Redesigning a nanobody against a DUF1905 protein

The target is a DUF1905 domain-containing protein from Chloroflexota: MSEPDNKVFDATVQKEGSFTFVAIPFSPREAWGAKPRYPVTGTINDIAVRGTLGALGKDYFLRLAAAWLRDSGIKPGEKVIVKLSLAEPRLSSSNQE

The starting nanobody, numbered sequentially along its chain, is: QVQLQESGGGLVQPGGSLRLSCAASGSFLSLNIMGWYRQTPGNQRELVATIMGTIPLEYADSLKGRFTISRENAENTVYLQMNSLKPEDTAIYYCKYVGFGPRRPSTSYWGQGTQVTVSS

Predicted starting complex, target first:
């Protein structure tokens, strides 16, 4: 099993309505192999973030939850430094309790 | 460049229905959000509904489930089904396209608008 690669990139936090996200400027398929999903972990401006990449066609994005944005203080339009790696999948849906 | 052409507006009685269409043409970014906004004179444009691909993202709370946004996978056309129309829904309805590139600021385009009038 290959180790996850860290990807570091600059991004602008994008927003339309209540949908806030960063666009992914690389191909997850090329970086981490073809997979049905790309769960990721890492940081935005050194603030911990996790999620699963969304996709539309060949383009990917990481949606930023409203609670995360409020707690981080990061605002739409802000330029940020993103560091992401592929998260290890967890198989149990009841793992939180 | 993206061009948007709305259709389906008109005069309808309270309780009636209309289906708005927004045909998009031009050079699309695959990462995009389309949506419907509405505006009355002297007020700001208000979000009605947005969609990414075929998945609705957001509806304005004031609509109470009366409106449905949709898009067919193979179409560059987005629809707004408007049911149980009320006089307060009277407005110009605008289609909006926003394209997102990984290395550029977002690019947005608006249609010319279509008038919806709900009156007896």
């Amino acid at each position: 099993m290959s180790e996850p690669d860290n990807k570091v990139f600059d991004a602008t936090v994008q927003k339309e309505g209540s949908f806030t996200f960063v666009a992914i400027p690389f191909s997850p398929r090329e970086a981490w192999g073809a997979k049905p999903r790309y769960p990721v972990t890492g940081t935005i401006n050194d603030i911990a973030v996790r999620g699963t990449l969304g996709a539309l066609g060949k383009d990917y994005f990481l949606r930023l939850a409203a609670a995360w944005l409020r707690d981080s203080g990061i605002k739409p339009g802000e330029k940020v430094i993103v560091k992401l790696s592929l998260a290890e999948p967890r198989l149990s849906s009841s793992n939180q309790e | 460049q993206v061009q948007l052409q709305e259709s389906g507006g008109g005069l309808v009685q309270p309780g009636g229905s209309l289906r708005l269409s927004c045909a998009a043409s031009g050079s699309f970014l695959s990462l995009n959000i389309m949506g419907w906004y509405r505006q009355t004179p002297g007020n700001q444009r208000e979000l009605v509904a947005t969609i990414m691909g075929t998945i609705p993202l957001e509806y304005a709370d004031s609509l109470k489930g009366r409106f449905t946004i949709s898009r067919e996978n193979a179409e560059n056309t987005v629809y707004l089904q408007m049911n149980s129309l009320k006089p307060e829904d009277t407005a110009i309805y605008y289609c909006k396209y926003v394209g997102f590139g990984p290395r550029r600021p977002s690019t947005s385009y608006w249609g010319q608008g279509t008038q919806v009038t709900v009156s007896s």

Every structure and binding outcome here is a computer prediction, and none has been measured in an experiment.

What happens if the binder takes G to D at position 53 and K to R at position 96? G53, in CDR2, only grazes the target's L56, while K96, in CDR3, lies against the target's E16 and forms a salt bridge with it. The pair scores far below the starting design, which remains the running best. No reliable bound structure emerges. Arginine keeps the positive charge but may fit poorly, or aspartate may be unwelcome beside a greasy leucine; this trial cannot separate the two.

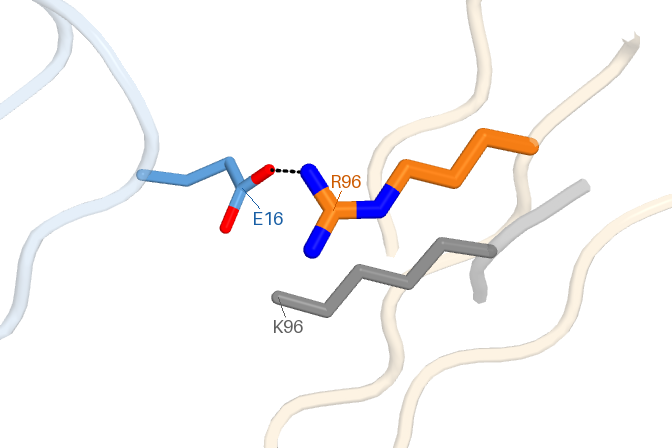
K to R at binder position 96 beside the target's E16, with the old side chain in gray, the new one in orange and the target residue in blue. In every panel, a dashed line is a polar contact in that particular model; only those that persist from model to model count as bonds in the text.

How does R to Y at position 103 fare? The binder's R103, in CDR3, has only a glancing contact with the target's P25. Computed binding is essentially unchanged, and the change is not kept. The tyrosine does settle against P25, as aromatic rings often do with proline, but that contact alone seems to add little.

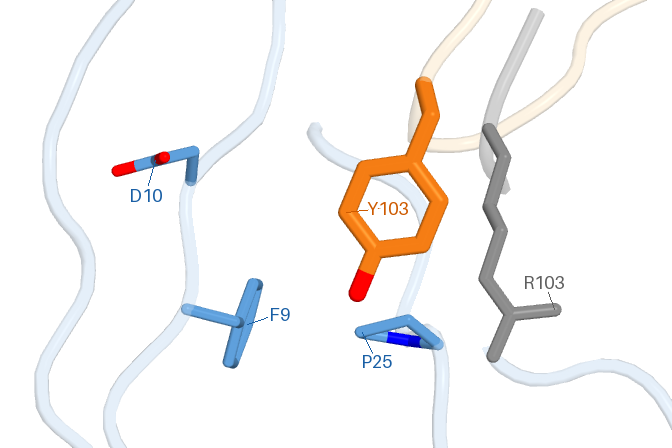
R to Y at binder position 103, with the target's F9, D10 and P25.

What about L to Q at position 31 together with V to I at position 98? The binder's L31, in CDR1, nestles against the target's L56, D59 and F61 and hydrogen bonds to D59 through its backbone, while V98 rests on the target's E16. The combination is computed to be strongly unfavorable and is dropped. Its placement on the target is too uncertain to read contacts from. A polar amide plausibly suits a leucine and phenylalanine patch poorly, though the extra bulk at 98 could also contribute.

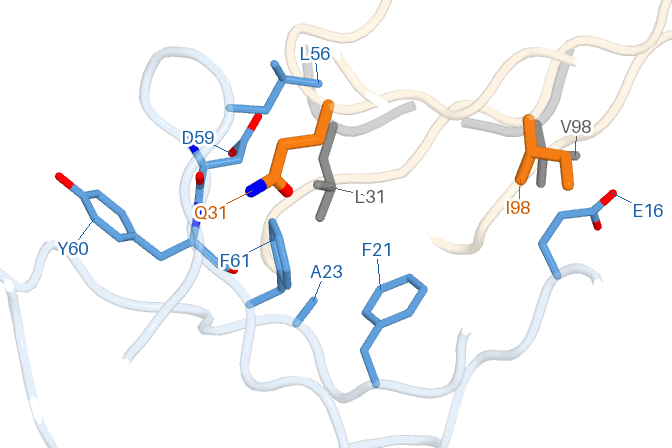
L to Q at binder position 31 and V to I at 98, laid onto the earlier design's pose, with target residues including E16, L56, D59 and F61.

Does it matter if the binder takes S to T at position 30 and S to M at position 106? S30, in CDR1, hydrogen bonds to the target's D59, and S106, in CDR3, just brushes the target's Q14. The variant scores about level with the running best, which stays in place. T30 keeps the hydrogen bond and adds packing against D59. M106 leans on Q14, but the binder's F100 loses its own contact there, so gains and losses may cancel.

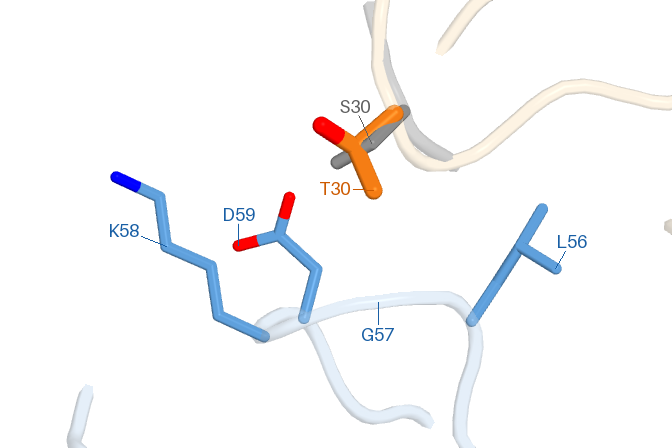
S to T at binder position 30, with the target's L56, G57, K58 and D59.

What does N to L at position 32 do? This CDR1 asparagine sits at the very edge of contact with the target's L56. Computed binding goes down, so N32 stays. There is no dependable model of the new complex, and the slight original contact does not explain the loss. Asparagine may help shape its own loop.

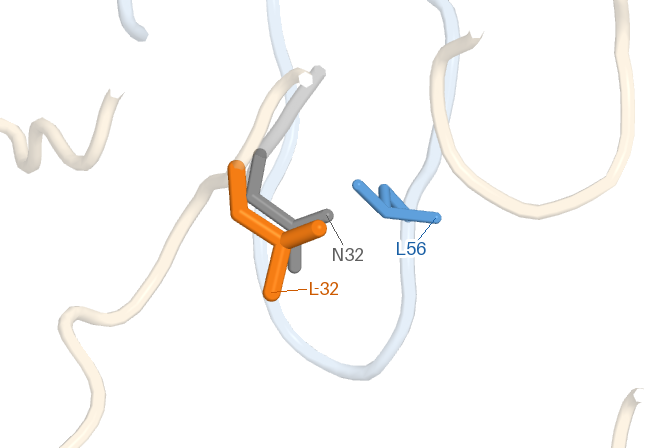
N to L at binder position 32, near the target's L56.

How does the binder respond to S to K at position 30 plus E to H at position 58? S30 supplies a hydrogen bond to the target's D59, and E58, in CDR2, sits against the target's S18, hydrogen bonding to both its side chain and its backbone. This variant scores far below the running best and is set aside, with no trustworthy binding geometry. Lysine might seem a natural partner for aspartate, but both changes disturb existing hydrogen bonds, and either could be responsible.

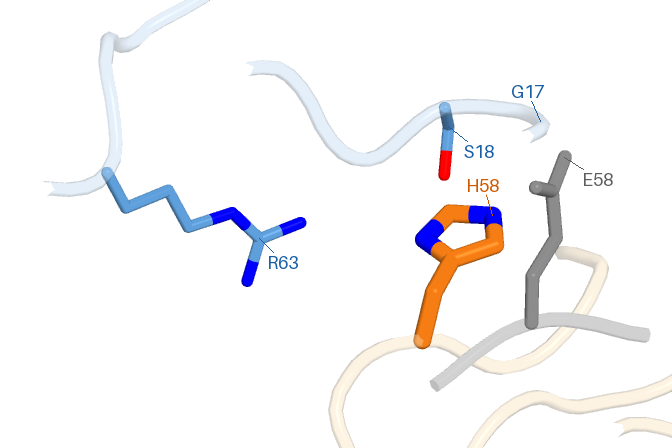
E to H at binder position 58, with the target's G17, S18 and R63.

What comes of S to I at position 30 and L to I at position 31? Both CDR1 residues engage the target's D59, and L31 also reaches the target's L56 and F61. Computed binding goes down sharply, and neither change is kept. The prediction cannot place this binder with confidence. Position 30 loses its hydroxyl and position 31 now branches closer to the backbone, either of which could spoil the fit.

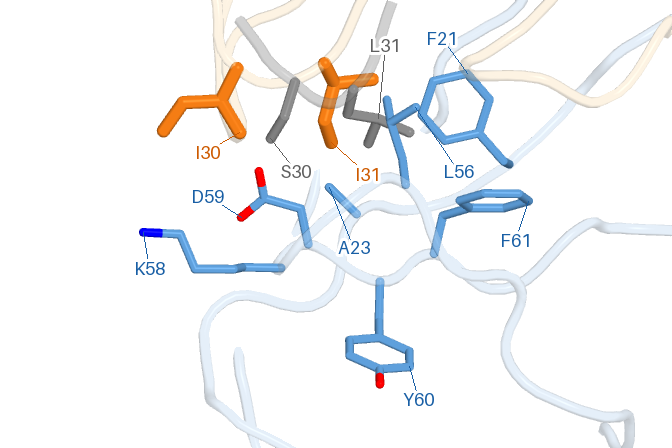
S to I at binder position 30 and L to I at 31, with target residues including L56, D59 and F61.

And S to I at position 30 alone? The serine's contact is again its hydrogen bond to the target's D59. The single change is computed to be strongly unfavorable and is discarded. It too leaves the complex unresolved, so the previous result needs no help from position 31 to explain it. Threonine is also branched and was tolerated in an earlier pair, which suggests that the hydroxyl is what matters, although isoleucine's size may count too.

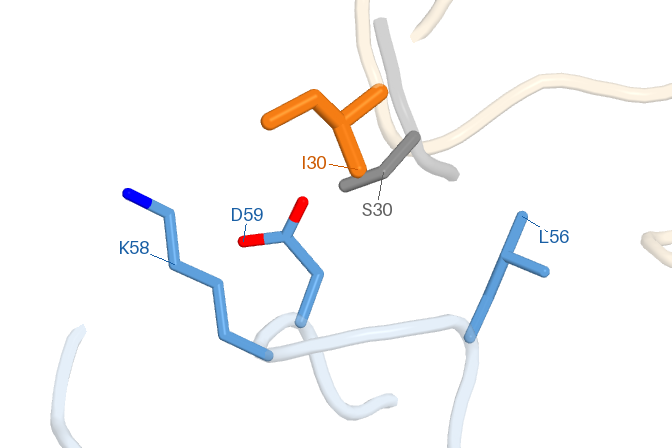
S to I at binder position 30, with the target's L56, K58 and D59.

What if L to Q at position 31 is paired with L to A at position 57? The binder's L31 covers the target's L56, D59 and F61, and its CDR2 residue L57 lies on the target's F19. The pair scores far below the running best, still the starting design. No convincing complex is predicted. Both changes take hydrophobic surface away from a target phenylalanine, a likely cost that cannot be divided between them.

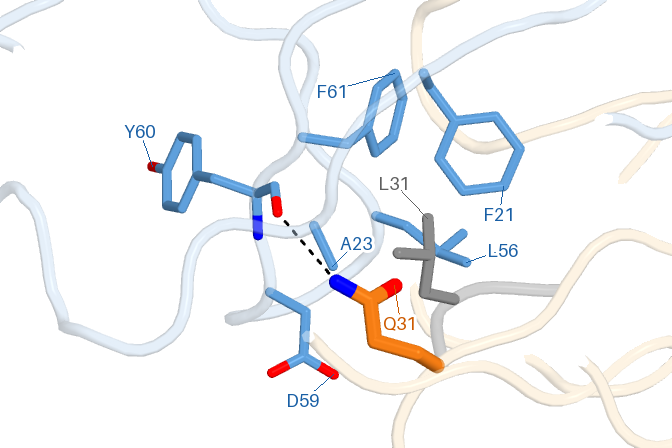
L to Q at binder position 31, with target residues including F21, L56, D59 and F61.

What is the effect of G to V at position 101 with R to Y at position 103? In CDR3, G101 only skims the target's Q14 and A23, and R103 hardly reaches the target's P25. Computed binding goes up by a large margin, and this becomes the running best. The backbone of V101 hydrogen bonds to Q14, Y103 lies against the target's D10, and the binder's P102 gains contact with A23. Since the tyrosine alone made no real difference, the valine appears decisive, though it may need the tyrosine beside it. Replacing a flexible glycine perhaps holds the loop in a shape that fits the target's strands.

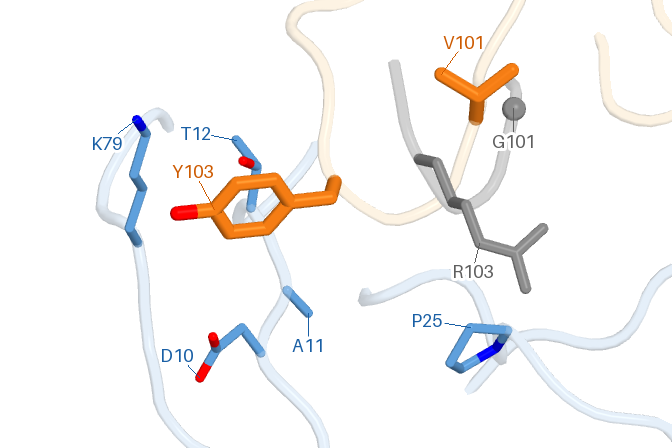
G to V at binder position 101 and R to Y at 103, with the target's D10, A11, T12, P25 and K79.

How do M to I at position 52 and E to Q at position 58 compare with that design? In CDR2, M52 contacts the target's F19 and F61, and E58 holds the target's S18 through hydrogen bonds and packing. Together the changes are computed to be strongly unfavorable, and they are dropped. I52 and Q58 keep the same partners and kinds of interaction, so the contacts do not explain the result. Methionine's flexibility or glutamate's charge may matter.

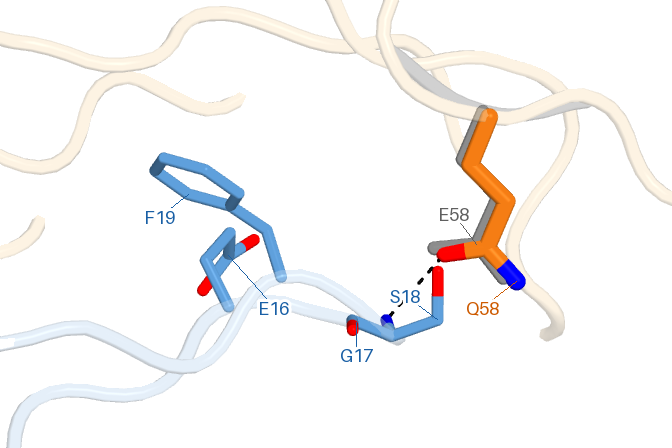
E to Q at binder position 58, with the target's E16, G17, S18 and F19.

What follows from V to T at position 98 and S to A at position 108? Both are in CDR3, where V98 presses against the target's E16 and S108 has no lasting contact with the target. The variant scores above the running best and replaces it. T98 now hydrogen bonds to E16, while A108 still makes no steady contact. Threonine offers a carboxylate a hydroxyl in a shape much like valine's, which is a plausible reason for the gain, but neither change is tested alone.

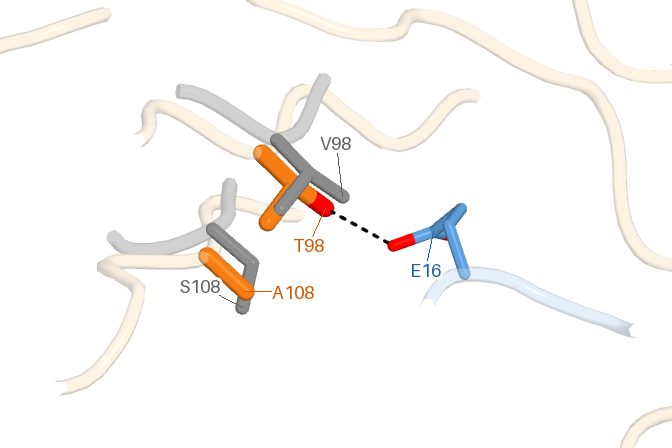
V to T at binder position 98 and S to A at 108, with the target's E16.

Where do I to Y at position 33 and E to L at position 58 lead? The binder's I33, in CDR1, touches the target's E16 and F19, and its E58 hydrogen bonds to the target's S18. Computed binding goes down steeply, leaving the running best as it is. The variant has no well-defined position on the target. A leucine side chain cannot make glutamate's hydrogen bonds, and tyrosine may crowd the space that isoleucine fills.

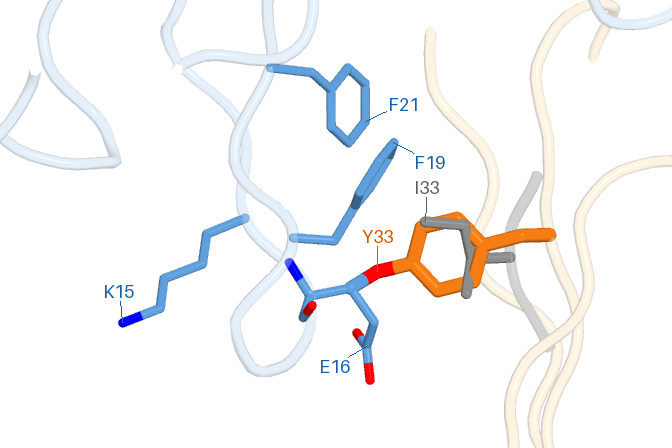
I to Y at binder position 33, with the target's K15, E16, F19 and F21.

How does L to Y at position 31 play out? In the running best, L31 rests against the target's L56 and D59. The tyrosine variant scores far below it and is not kept. Y31 contacts the target's A23, D59 and Y60 and hydrogen bonds to the target backbone at I24 and Y60. The binder's M52 and Y103 also pick up the target's L56 and A11, respectively. However, the binder's P102 loses its backbone hydrogen bond with the target's T12 and its packing against A23 and P25. The larger ring seems to win its contacts at the expense of CDR3.

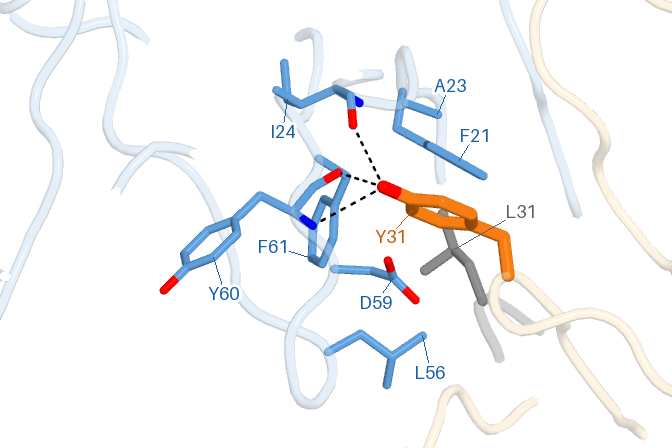
L to Y at binder position 31, with target residues including A23, I24, L56, D59 and Y60.

What about P to I at position 102 along with S to H at position 106? The binder's P102 shares a backbone hydrogen bond with the target's T12 and sits against its A23 and P25, while S106 scarcely meets the target's Q14. This pair is computed to be strongly unfavorable and is left behind. H106 hydrogen bonds to Q14 and the binder's M52 gains the target's L56, but I102 retains only P25. Losing proline's rigid ring may unseat the loop, although histidine could share the blame.

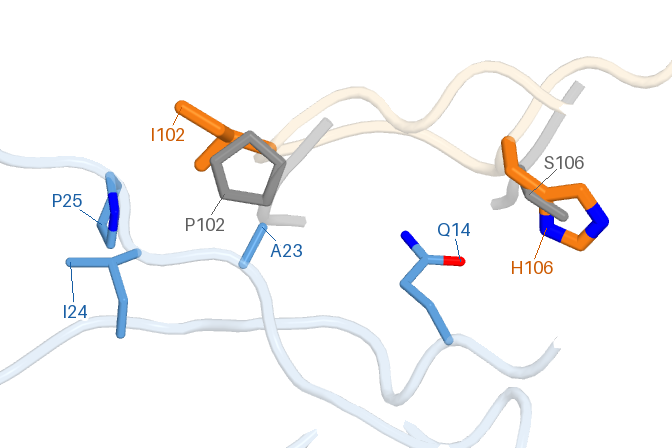
P to I at binder position 102 and S to H at 106, with the target's Q14, A23, I24 and P25.

What does S to G at position 106 bring? The binder's serine makes only marginal contact with the target's Q14. The change is computed to be favorable and joins the running best. G106 hydrogen bonds to Q14 through its backbone, and the binder's P105 comes to rest on the target's T12. Glycine allows backbone angles that other residues resist, which may let the loop lie closer to the target.

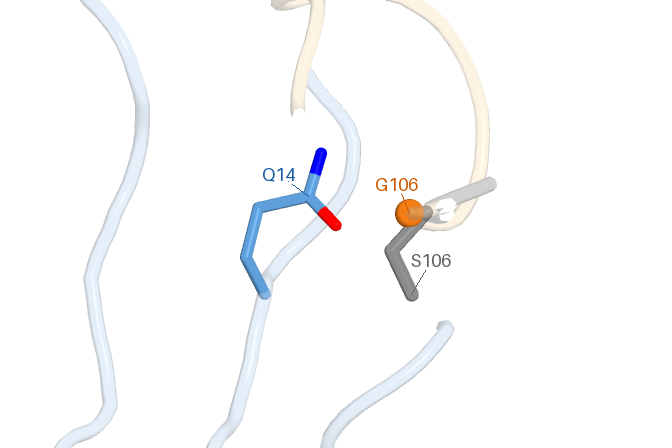
S to G at binder position 106, beside the target's Q14.

How does the design take L to V at position 31? The binder's L31 now touches the target's A23, L56 and D59. Computed binding goes down a long way, so leucine stays. V31 keeps D59 and meets the target's F21 but loses A23 and L56. Valine appears too short to span the patch, and with tyrosine also faring poorly, the site seems selective for size and shape.

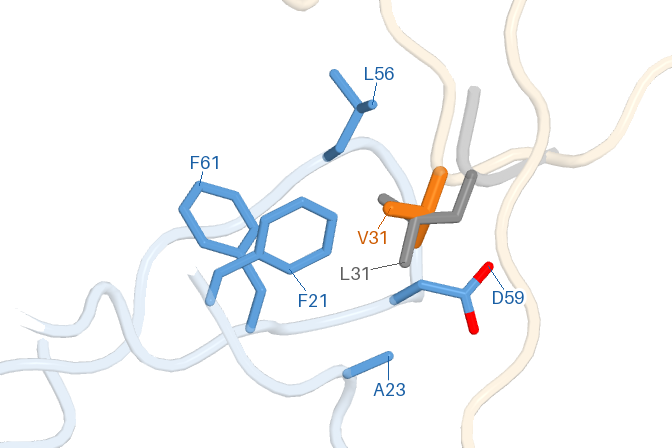
L to V at binder position 31, with the target's F21, A23, L56, D59 and F61.

What happens with E to R at position 58? The binder's glutamate lies against the target's S18 and hydrogen bonds to its backbone and side chain. Arginine scores far below the running best and is not adopted. R58 loses those hydrogen bonds and only grazes S18. A carboxylate can accept hydrogen bonds from both a backbone NH and a hydroxyl, whereas arginine's side chain is a donor. The earlier glutamine variant hints that the negative charge matters too, though it carried a second change.

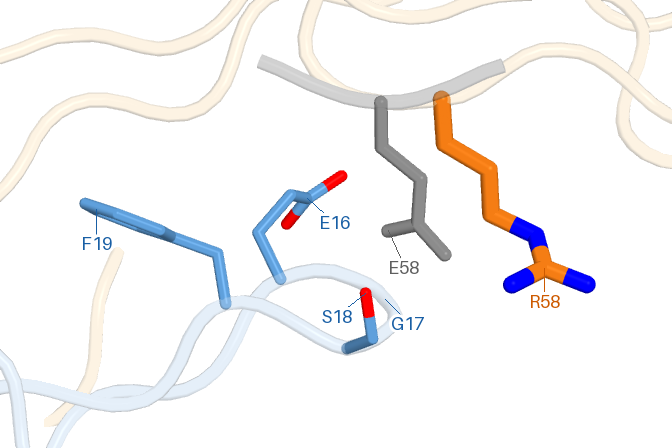
E to R at binder position 58, with the target's E16, G17, S18 and F19.

What is the result of T to D at position 50 and M to V at position 52? In CDR2, T50 is just within reach of the target's E16, and M52 lies across the target's F19 and F61. The pair is computed to be strongly unfavorable and is dropped. No reliable complex is available to inspect. Aspartate may repel E16, and valine may fall short of the aromatic rings.

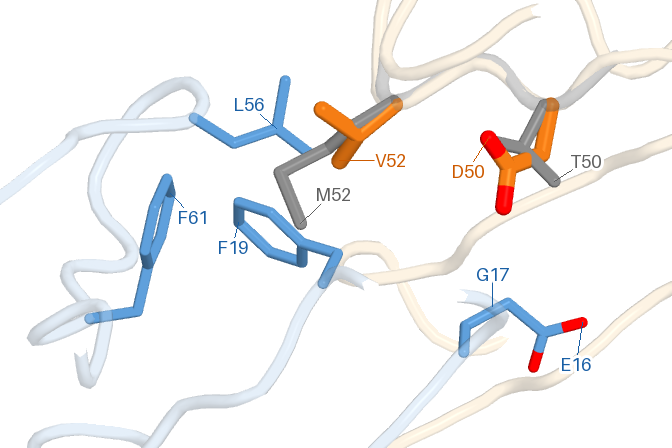
T to D at binder position 50 and M to V at 52, laid onto the earlier design's pose, with the target's E16, G17, F19, L56 and F61.

The best design overall scores far above the start and has a confidently predicted interface. All its changes lie in CDR3: V to T at position 98, G to V at 101, R to Y at 103, S to G at 106 and S to A at 108.

Its sequence is: QVQLQESGGGLVQPGGSLRLSCAASGSFLSLNIMGWYRQTPGNQRELVATIMGTIPLEYADSLKGRFTISRENAENTVYLQMNSLKPEDTAIYYCKYTGFVPYRPGTAYWGQGTQVTVSS

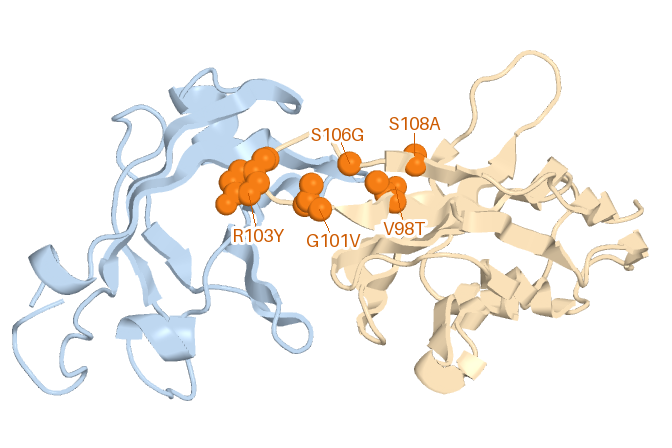
The whole final complex, with the target in pale blue, the binder in pale orange and the side chains that differ from the start as orange spheres.

Against this target, the predictions favor a CDR3 whose backbone does much of the hydrogen bonding. The binder's V101, R104 and G106 reach the target's Q14 this way, and its P102 and Y103 reach the target's T12. The preferred loop has valine at 101, proline at 102 against the target's A23 and P25, tyrosine at 103 against the target's D10 and P25, and glycine at 106. Around the target's E16, the favored design supplies polar partners: a salt bridge from K96 and hydrogen bonds from T98 and the framework residue Y37.

In CDR1 and CDR2, the predictions favor keeping a small hydroxyl side chain at binder position 30 for the target's D59, leucine at 31 for the patch around the target's L56, asparagine at 32, and glutamate at 58 for the target's S18. The binder's hydrophobic I33, M52 and L57 cover the target's F19 and also look worth keeping, although each is changed only alongside another residue. The things to avoid are a much larger or a shorter side chain at 31, loss of the hydroxyl at 30, a reversed charge at 58, and new contacts that come at the cost of the way CDR3 sits on the target.